# A Minibinder Against a Bacterial Cyclase

The target is a bacterial cyclase, or possibly one domain of it. Its binding site spans two helical regions and their adjoining loops. One runs from K16 to S31 and includes the acidic D24 and D27. The other runs from F63 to M79, with nonpolar residues such as I70 and F78 alongside the basic R69.

Target sequence: MPFVVRIEHSVPSFEKWKQAFDGDPADRKGSGVRRYQILRPQDDPNYVMIDLEFDTAGDAERFLRALERIWSGAGKAFMHNARARVAARVEAKEL

Starting binder, a helical protein of 90 residues: MSSEEFREFLREFYKIIEGLKSGSPEDRRRGARALRRLVERYSPDSNPFAYAVIMMRVFFEAERDPDILEVLKREGVDPEFIRELEEELS

Folding the sequences together gives this model.
Amino acid sequence: MPFVVRIEHSVPSFEKWKQAFDGDPADRKGSGVRRYQILRPQDDPNYVMIDLEFDTAGDAERFLRALERIWSGAGKAFMHNARARVAARVEAKEL
Amino acid sequence: MSSEEFREFLREFYKIIEGLKSGSPEDRRRGARALRRLVERYSPDSNPFAYAVIMMRVFFEAERDPDILEVLKREGVDPEFIRELEEELS
């Protein structure tokens, strides 16, 4: 069953944040992330919602712990008011 | 910092990371010296975004490979950067 780390935070500049994200500073590939999506609320374009998919809860939880250390430190520059949690994906379908 | 400058910074930075992850001790030392110069160029006060990218990626690499922290210290990476990295690893 896939597991998701769901991340939400404000950004000071979406363009710069996206460039940093695309450079993969958290090493998503080496951390076990299989796929991801980035969403922006239509009523708040300086906010991002990111789902990172993992094969195991253990990998998701390890990544979340590392992320929590970073955003309380250096990550504050581009992850404002960050929060995240691990979720199990119960269902995903194409209709 | 312009979008073009940030892209160039990322290209330079990720080559440094490749060197730090090398199985060759000489490549790792060369990467650490390059990181020293990069950290000196991008201070947290003047370039907080670039600094955060550097710290975040180095943290993830050092968490997996303790030899990375040791080579950065040996090659003289800024002591304040090292102190912050050690704090985040603990």

All structures and binding outcomes here are predicted by computation, and none is measured. Each step makes one or more swaps in the binder and is compared with the baseline, the best design so far.

## Step 1: S3->T/S90->T

S3->T/S90->T leaves predicted binding essentially unchanged. In the binder's first helix, S3 hydrogen-bonds to target E15, whereas T3 only grazes Q19. At the far end of the chain, either residue at position 90 just brushes target R69. The E15 bond appears dispensable, and the starting design remains the baseline.

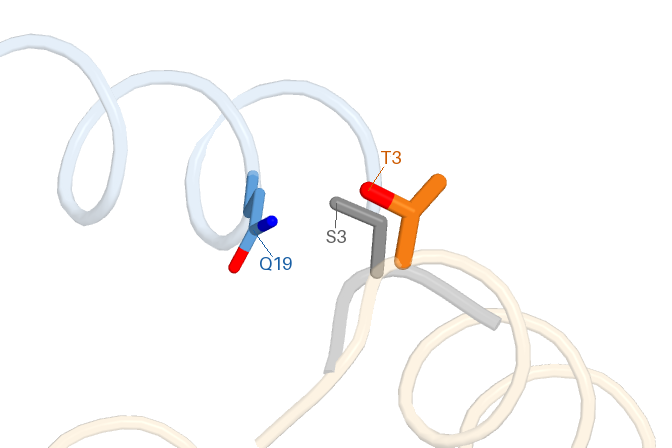
S3->T near target Q19, with the old binder laid onto the new pose; in close-ups the old side chain is gray, the new one orange and target residues blue. Here and below, any dashes link polar atoms that lie close in one sampled model; the discussion ignores those that don't recur across predictions.

## Step 2: F60->Y

F60->Y is strongly disfavored by the calculation. F60, on the binder's third helix, nestles against target A26, F63 and A66. With tyrosine, no reliable complex emerges. The added hydroxyl needs both room and a polar partner, which this nonpolar patch may not supply.

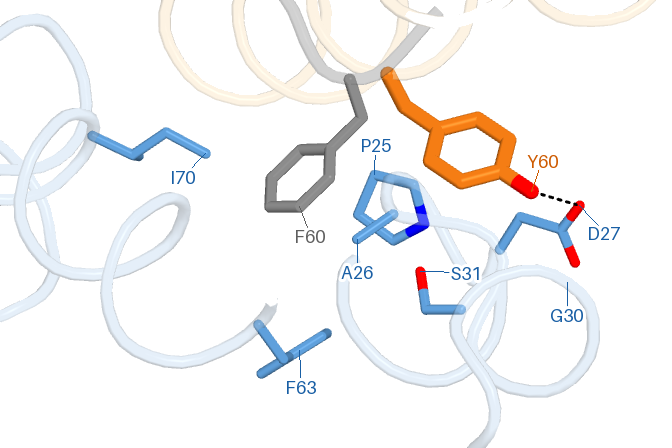
F60->Y among target P25, A26, D27, G30, S31, F63 and I70.

## Step 3: A52->Y/F59->L

A52->Y/F59->L is predicted to diminish binding sharply. Both positions lie on the third helix, where A52 meets target F78 and F59 covers A66, R69 and I70. The variant cannot be placed with confidence. Crowding by tyrosine or loss of the broad phenyl ring could be responsible.

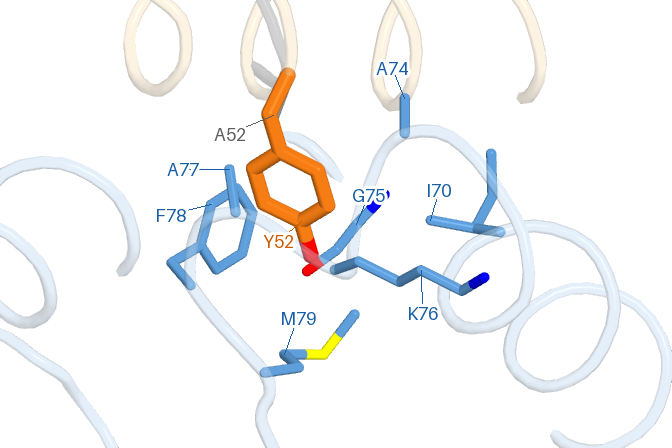
A52->Y near target I70, A74, G75 and F78, with the variant laid onto the earlier pose.

## Step 4: F59->V

F59->V underperforms in silico. Valine makes no lasting contact where the ring reached target A66, R69 and I70. Binder F60 also loses target F63, although binder F49 picks up Q19 and A20. The short, branched side chain probably cannot span the gap, and it is less suited to a helix.

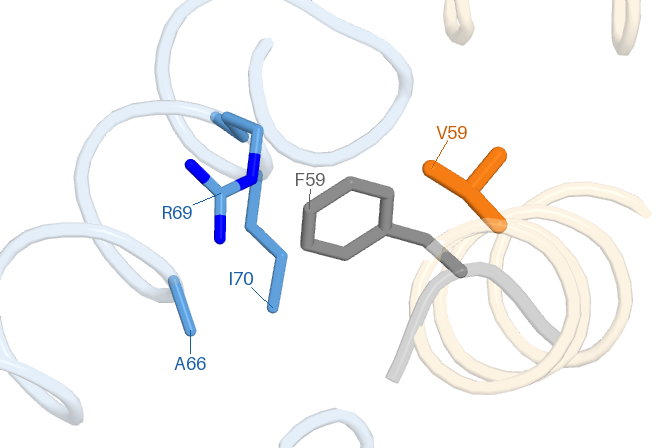
F59->V beside target A66, R69 and I70.

## Step 5: F49->M/M56->S

The calculation heavily disfavors F49->M/M56->S. On the binder's third helix, F49 lies against target P12, K16, A77 and F78, while M56 reaches P25, I70 and F78. The variant has no dependable binding mode. Both swaps reduce nonpolar bulk, and this step cannot separate their effects.

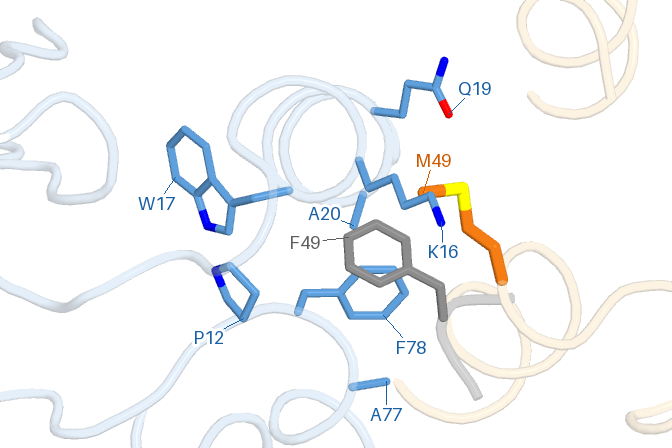
F49->M near target P12, K16, W17, A77 and F78.

## Step 6: R7->S/A52->L

R7->S/A52->L performs about as well as the baseline in silico and is not kept. Shortening R7, in the binder's first helix, removes only a glancing contact with target Q19. L52 keeps target F78 and adds A74 and G75, but binder M56 loses F78. Leucine evidently fits, though it may only redistribute the packing.

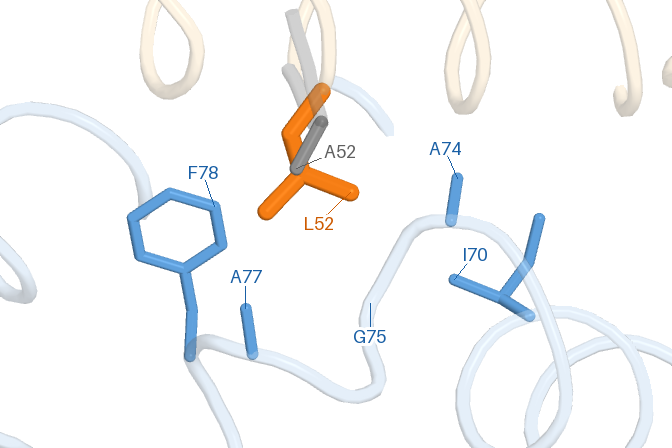
A52->L near target I70, A74, G75, A77 and F78.

## Step 7: E63->K

E63->K is predicted to boost binding and becomes the baseline. On the binder's third helix, E63 forms a salt bridge with target R69, whereas K63 rests against A66. The first helix also gains contacts, with binder F6 meeting target K16, and binder L10 and Y14 meeting A20.

Exposed salt bridges often contribute little, because water competes for both charges. Giving this one up may let the binder settle more comfortably, though the contacts do not establish the cause.

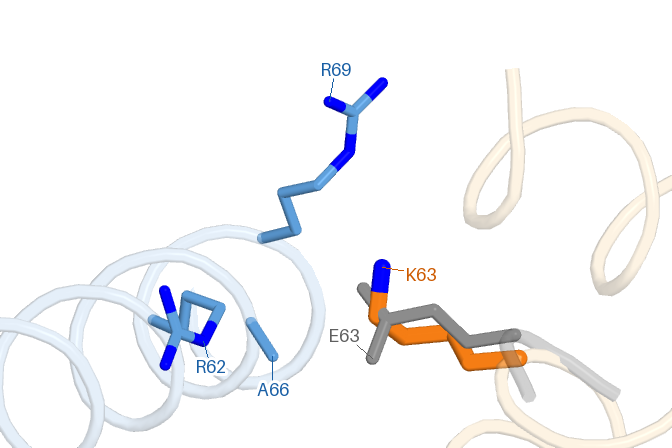
E63->K beside target R62, A66 and R69.

## Step 8: F49->L/M56->E

F49->L/M56->E underperforms badly in silico, yielding no trustworthy pose. In this baseline, binder F49 touches target P12, K16, W17, A77 and F78, and binder M56 touches I70, G75 and F78. Burying a carboxylate among the latter residues would be costly, but the smaller leucine may share the blame.

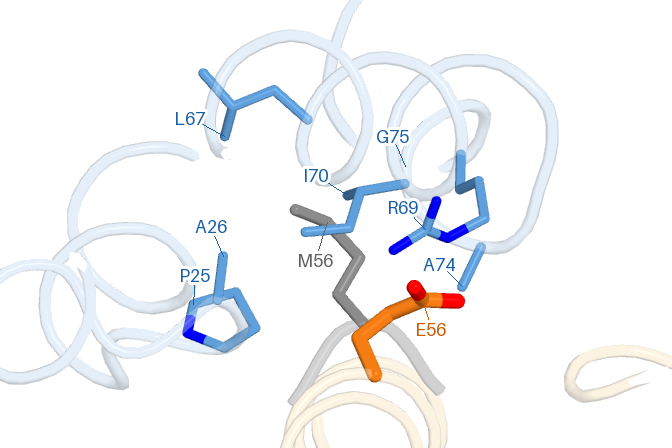
M56->E near target P25, A26, L67, I70, A74 and G75.

## Step 9: F49->M/M56->S

Repeated on the K63 baseline, F49->M/M56->S is again strongly disfavored by the calculation. The complex is too uncertain for its contacts to be read. Whatever K63 contributes, it does not offset altering both of the large binder side chains that meet target F78.

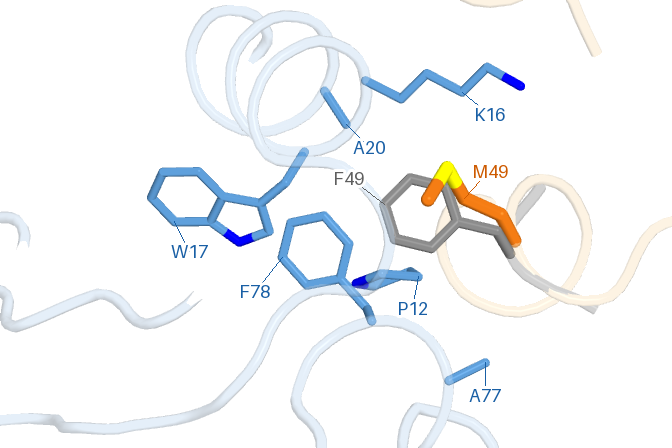
F49->M near target K16, W17, A20 and F78, with the variant laid onto the earlier pose.

## Step 10: F49->M/E61->N

F49->M/E61->N is favored by the calculation, and both swaps join the baseline. Binder M49 retains target K16 and F78 and adds A20, while releasing P12, W17 and A77. Further along the third helix, E61 sits close to target D27, a like charge; neutral N61 touches it only lightly.

Relief of that repulsion is a plausible benefit, though neither swap is tested alone. Since methionine is acceptable at 49, M56->S becomes the likelier cause of the losses in steps 5 and 9.

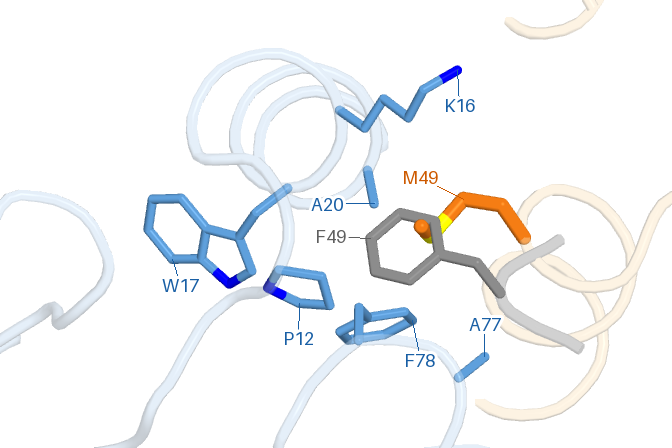
F49->M among target P12, K16, W17, A20, A77 and F78.

## Step 11: M56->Y/E88->Q

M56->Y/E88->Q is predicted to diminish binding greatly. Binder Y56 keeps target P25 and I70, adds R69 and hydrogen-bonds to the A74 backbone, but loses F78. In the binder's fifth helix, Q88 still bonds to target R69 but lacks the I70 contact of E88. A rigid ring may fit less well than flexible methionine, although the lost charge at 88 could also matter.

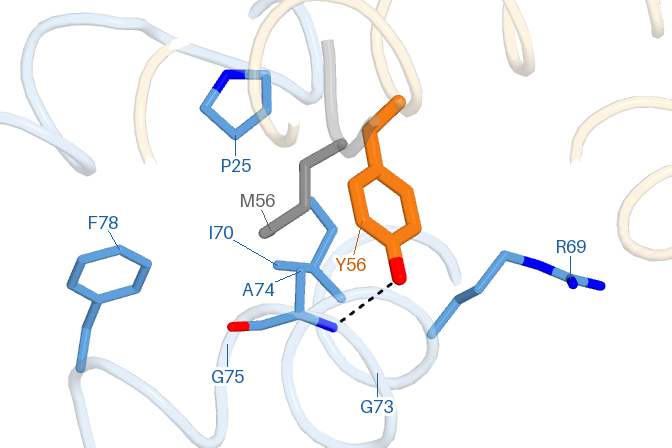
M56->Y near target P25, R69, I70, A74 and F78.

## Step 12: F60->W

F60->W underperforms by a wide margin in silico. The indole keeps the ring's contacts with target A26, F63, A66 and I70 and adds P25. However, binder R57 loses its backbone hydrogen bond to P25, and binder V53 leaves target G23. Together with the tyrosine result, this suggests a pocket with little room for anything larger than phenylalanine.

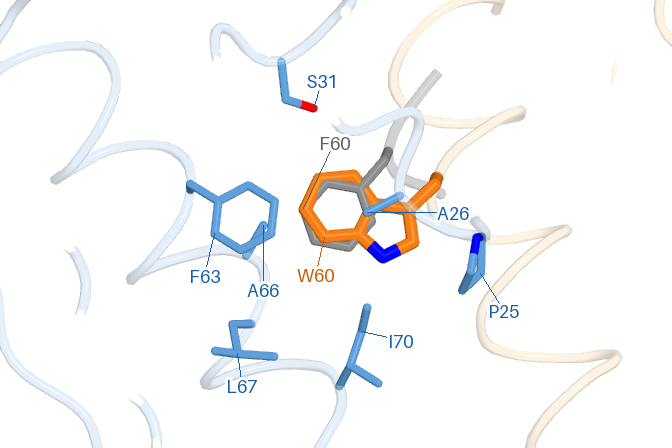
F60->W among target P25, A26, S31, F63, A66, L67 and I70.

## Step 13: M55->L/F60->L

The calculation strongly disfavors M55->L/F60->L and finds no convincing pose. Binder M55, also on the third helix, normally touches target A74, while F60 occupies the pocket beside target F63. Leucine may underfill that pocket, but the change at 55 cannot be ruled out.

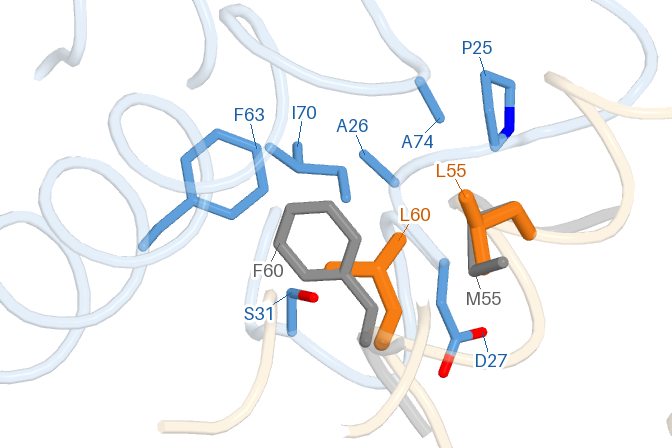
F60->L and M55->L near target A26, F63, I70 and A74, with the variant laid onto the earlier pose.

## Step 14: F6->N/R57->Y

F6->N/R57->Y is predicted to diminish binding severely. F6, in the binder's first helix, leans on target Q19 and A20. R57, in the third, hydrogen-bonds to the target backbone at G23, D24 and P25 and forms a salt bridge with D27. With a nonpolar ring and a complementary charge both removed, the variant has no reliable placement.

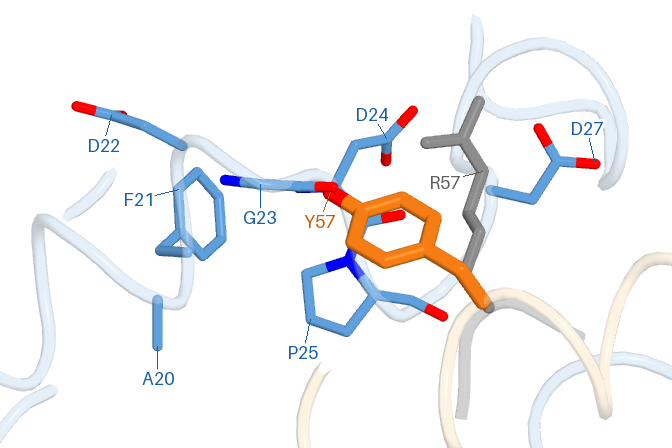
R57->Y near target G23, D24, P25 and D27, with the variant laid onto the earlier pose.

## Step 15: L10->W/Y14->D

L10->W/Y14->D outperforms the baseline in silico and replaces it. In the binder's first helix, L10 touches target G23; W10 covers both D22 and G23 and hydrogen-bonds to the Q19 backbone. Binder D14 gives up the contacts that Y14 makes with target D22 and G23, while binder V53 gains P25 and F78.

Glycine leaves the target's backbone exposed, which may suit a flat indole. The gain nevertheless belongs to the pair, since the smaller residue at 14 may make room for that ring.

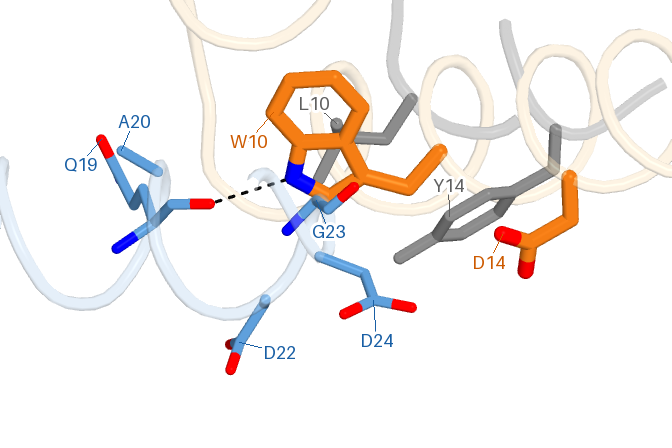
L10->W and Y14->D beside target Q19, A20, D22, G23 and D24.

## Step 16: R57->Y

On its own, R57->Y is heavily disfavored by the calculation. Binder Y57 hydrogen-bonds to the target backbone at A20 and G23, but cannot replace arginine's salt bridges with D24 and D27. Binder W10 also loses target D22 and G23. The acidic loop appears to need the positive charge, and this swap could account for much of the loss in step 14.

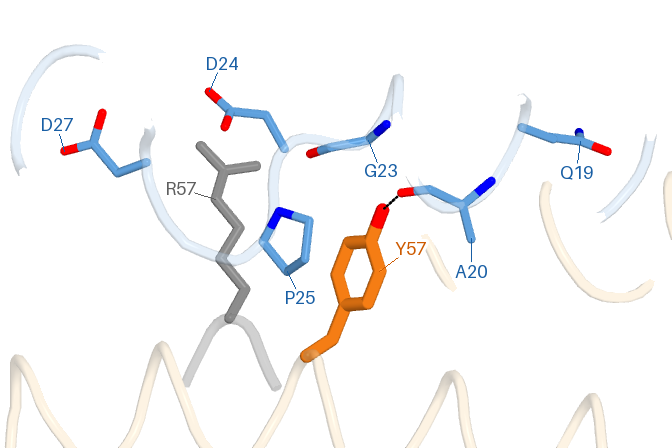
R57->Y near target Q19, A20, G23, D24, P25 and D27.

## Step 17: F13->Q

F13->Q is predicted to diminish binding steeply. F13, in the binder's first helix, only skims target G23, and glutamine makes no persistent contact. That small difference does not explain the result. The ring may instead support the binder's own structure, since binder W10 changes partners and binder K21 loses its salt bridge with target D27.

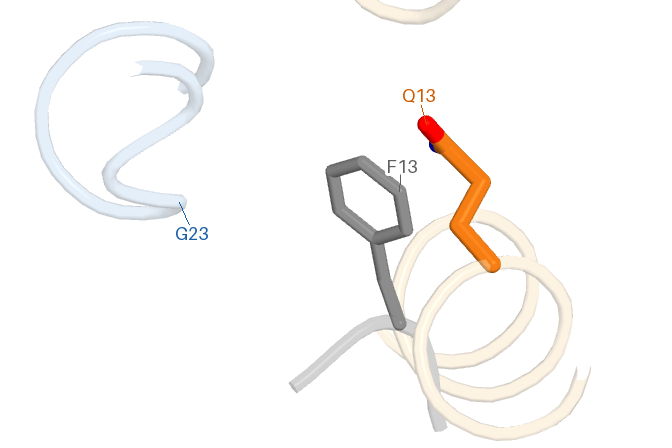
F13->Q beside target G23.

## Step 18: W10->F/V53->Y

W10->F/V53->Y falls far below the baseline in silico, with no credible bound arrangement. Phenylalanine lacks the indole NH with which binder W10 can bond to the target's Q19 backbone. Binder V53, on the third helix, fits among target A20, G23, P25 and F78, where tyrosine may be too large. Either swap could be responsible.

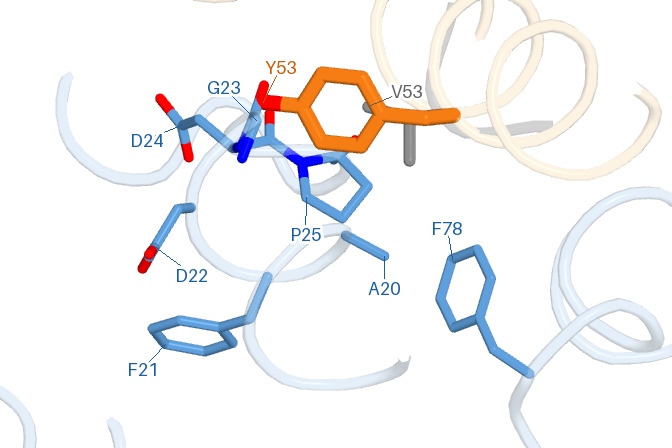
V53->Y near target A20, G23, P25 and F78, with the variant laid onto the earlier pose.

## The final design

The best design is the baseline from step 15, carrying L10->W/Y14->D/F49->M/E61->N/E63->K. It far outperforms the starting binder in silico, and its interface is predicted with confidence.

Final sequence: MSSEEFREFWREFDKIIEGLKSGSPEDRRRGARALRRLVERYSPDSNPMAYAVIMMRVFFNAKRDPDILEVLKREGVDPEFIRELEEELS

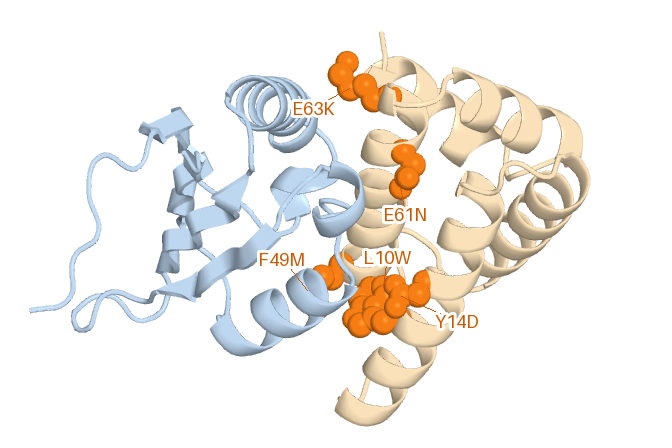
The final complex, with the target pale blue, the binder pale orange and the side chains that differ from the start as orange spheres.

## What this target wants

The predictions favor a closely fitted nonpolar face on the binder's third helix. Phenylalanine at 60 suits the pocket formed by target A26, F63, A66, L67 and I70, and phenylalanine at 59 reaches A66, R69 and I70. Methionines at 49 and 56 and a compact valine at 53 gather around target F78, although the evidence for these comes from paired swaps.

Beside the target's acidic loop, the predictions favor arginine at binder position 57, paired with D24 and D27. Binder K21 and R64 also meet D27, and neutral N61 hydrogen-bonds to it in the final model. Lysine is preferred to glutamate at binder position 63. On the first helix, the favored arrangement has W10 over target D22 and G23, accompanied by D14, with F13 retained.

The calculations argue against enlarging binder F60, shortening F59 to valine, removing the charge at 57 or making 13 polar. Less directly, they discourage serine, glutamate or tyrosine at 56, and tyrosine at 52 or 53. Added contacts alone are a poor guide here, since predicted binding seems to depend more on matching size and charge without disturbing neighboring residues.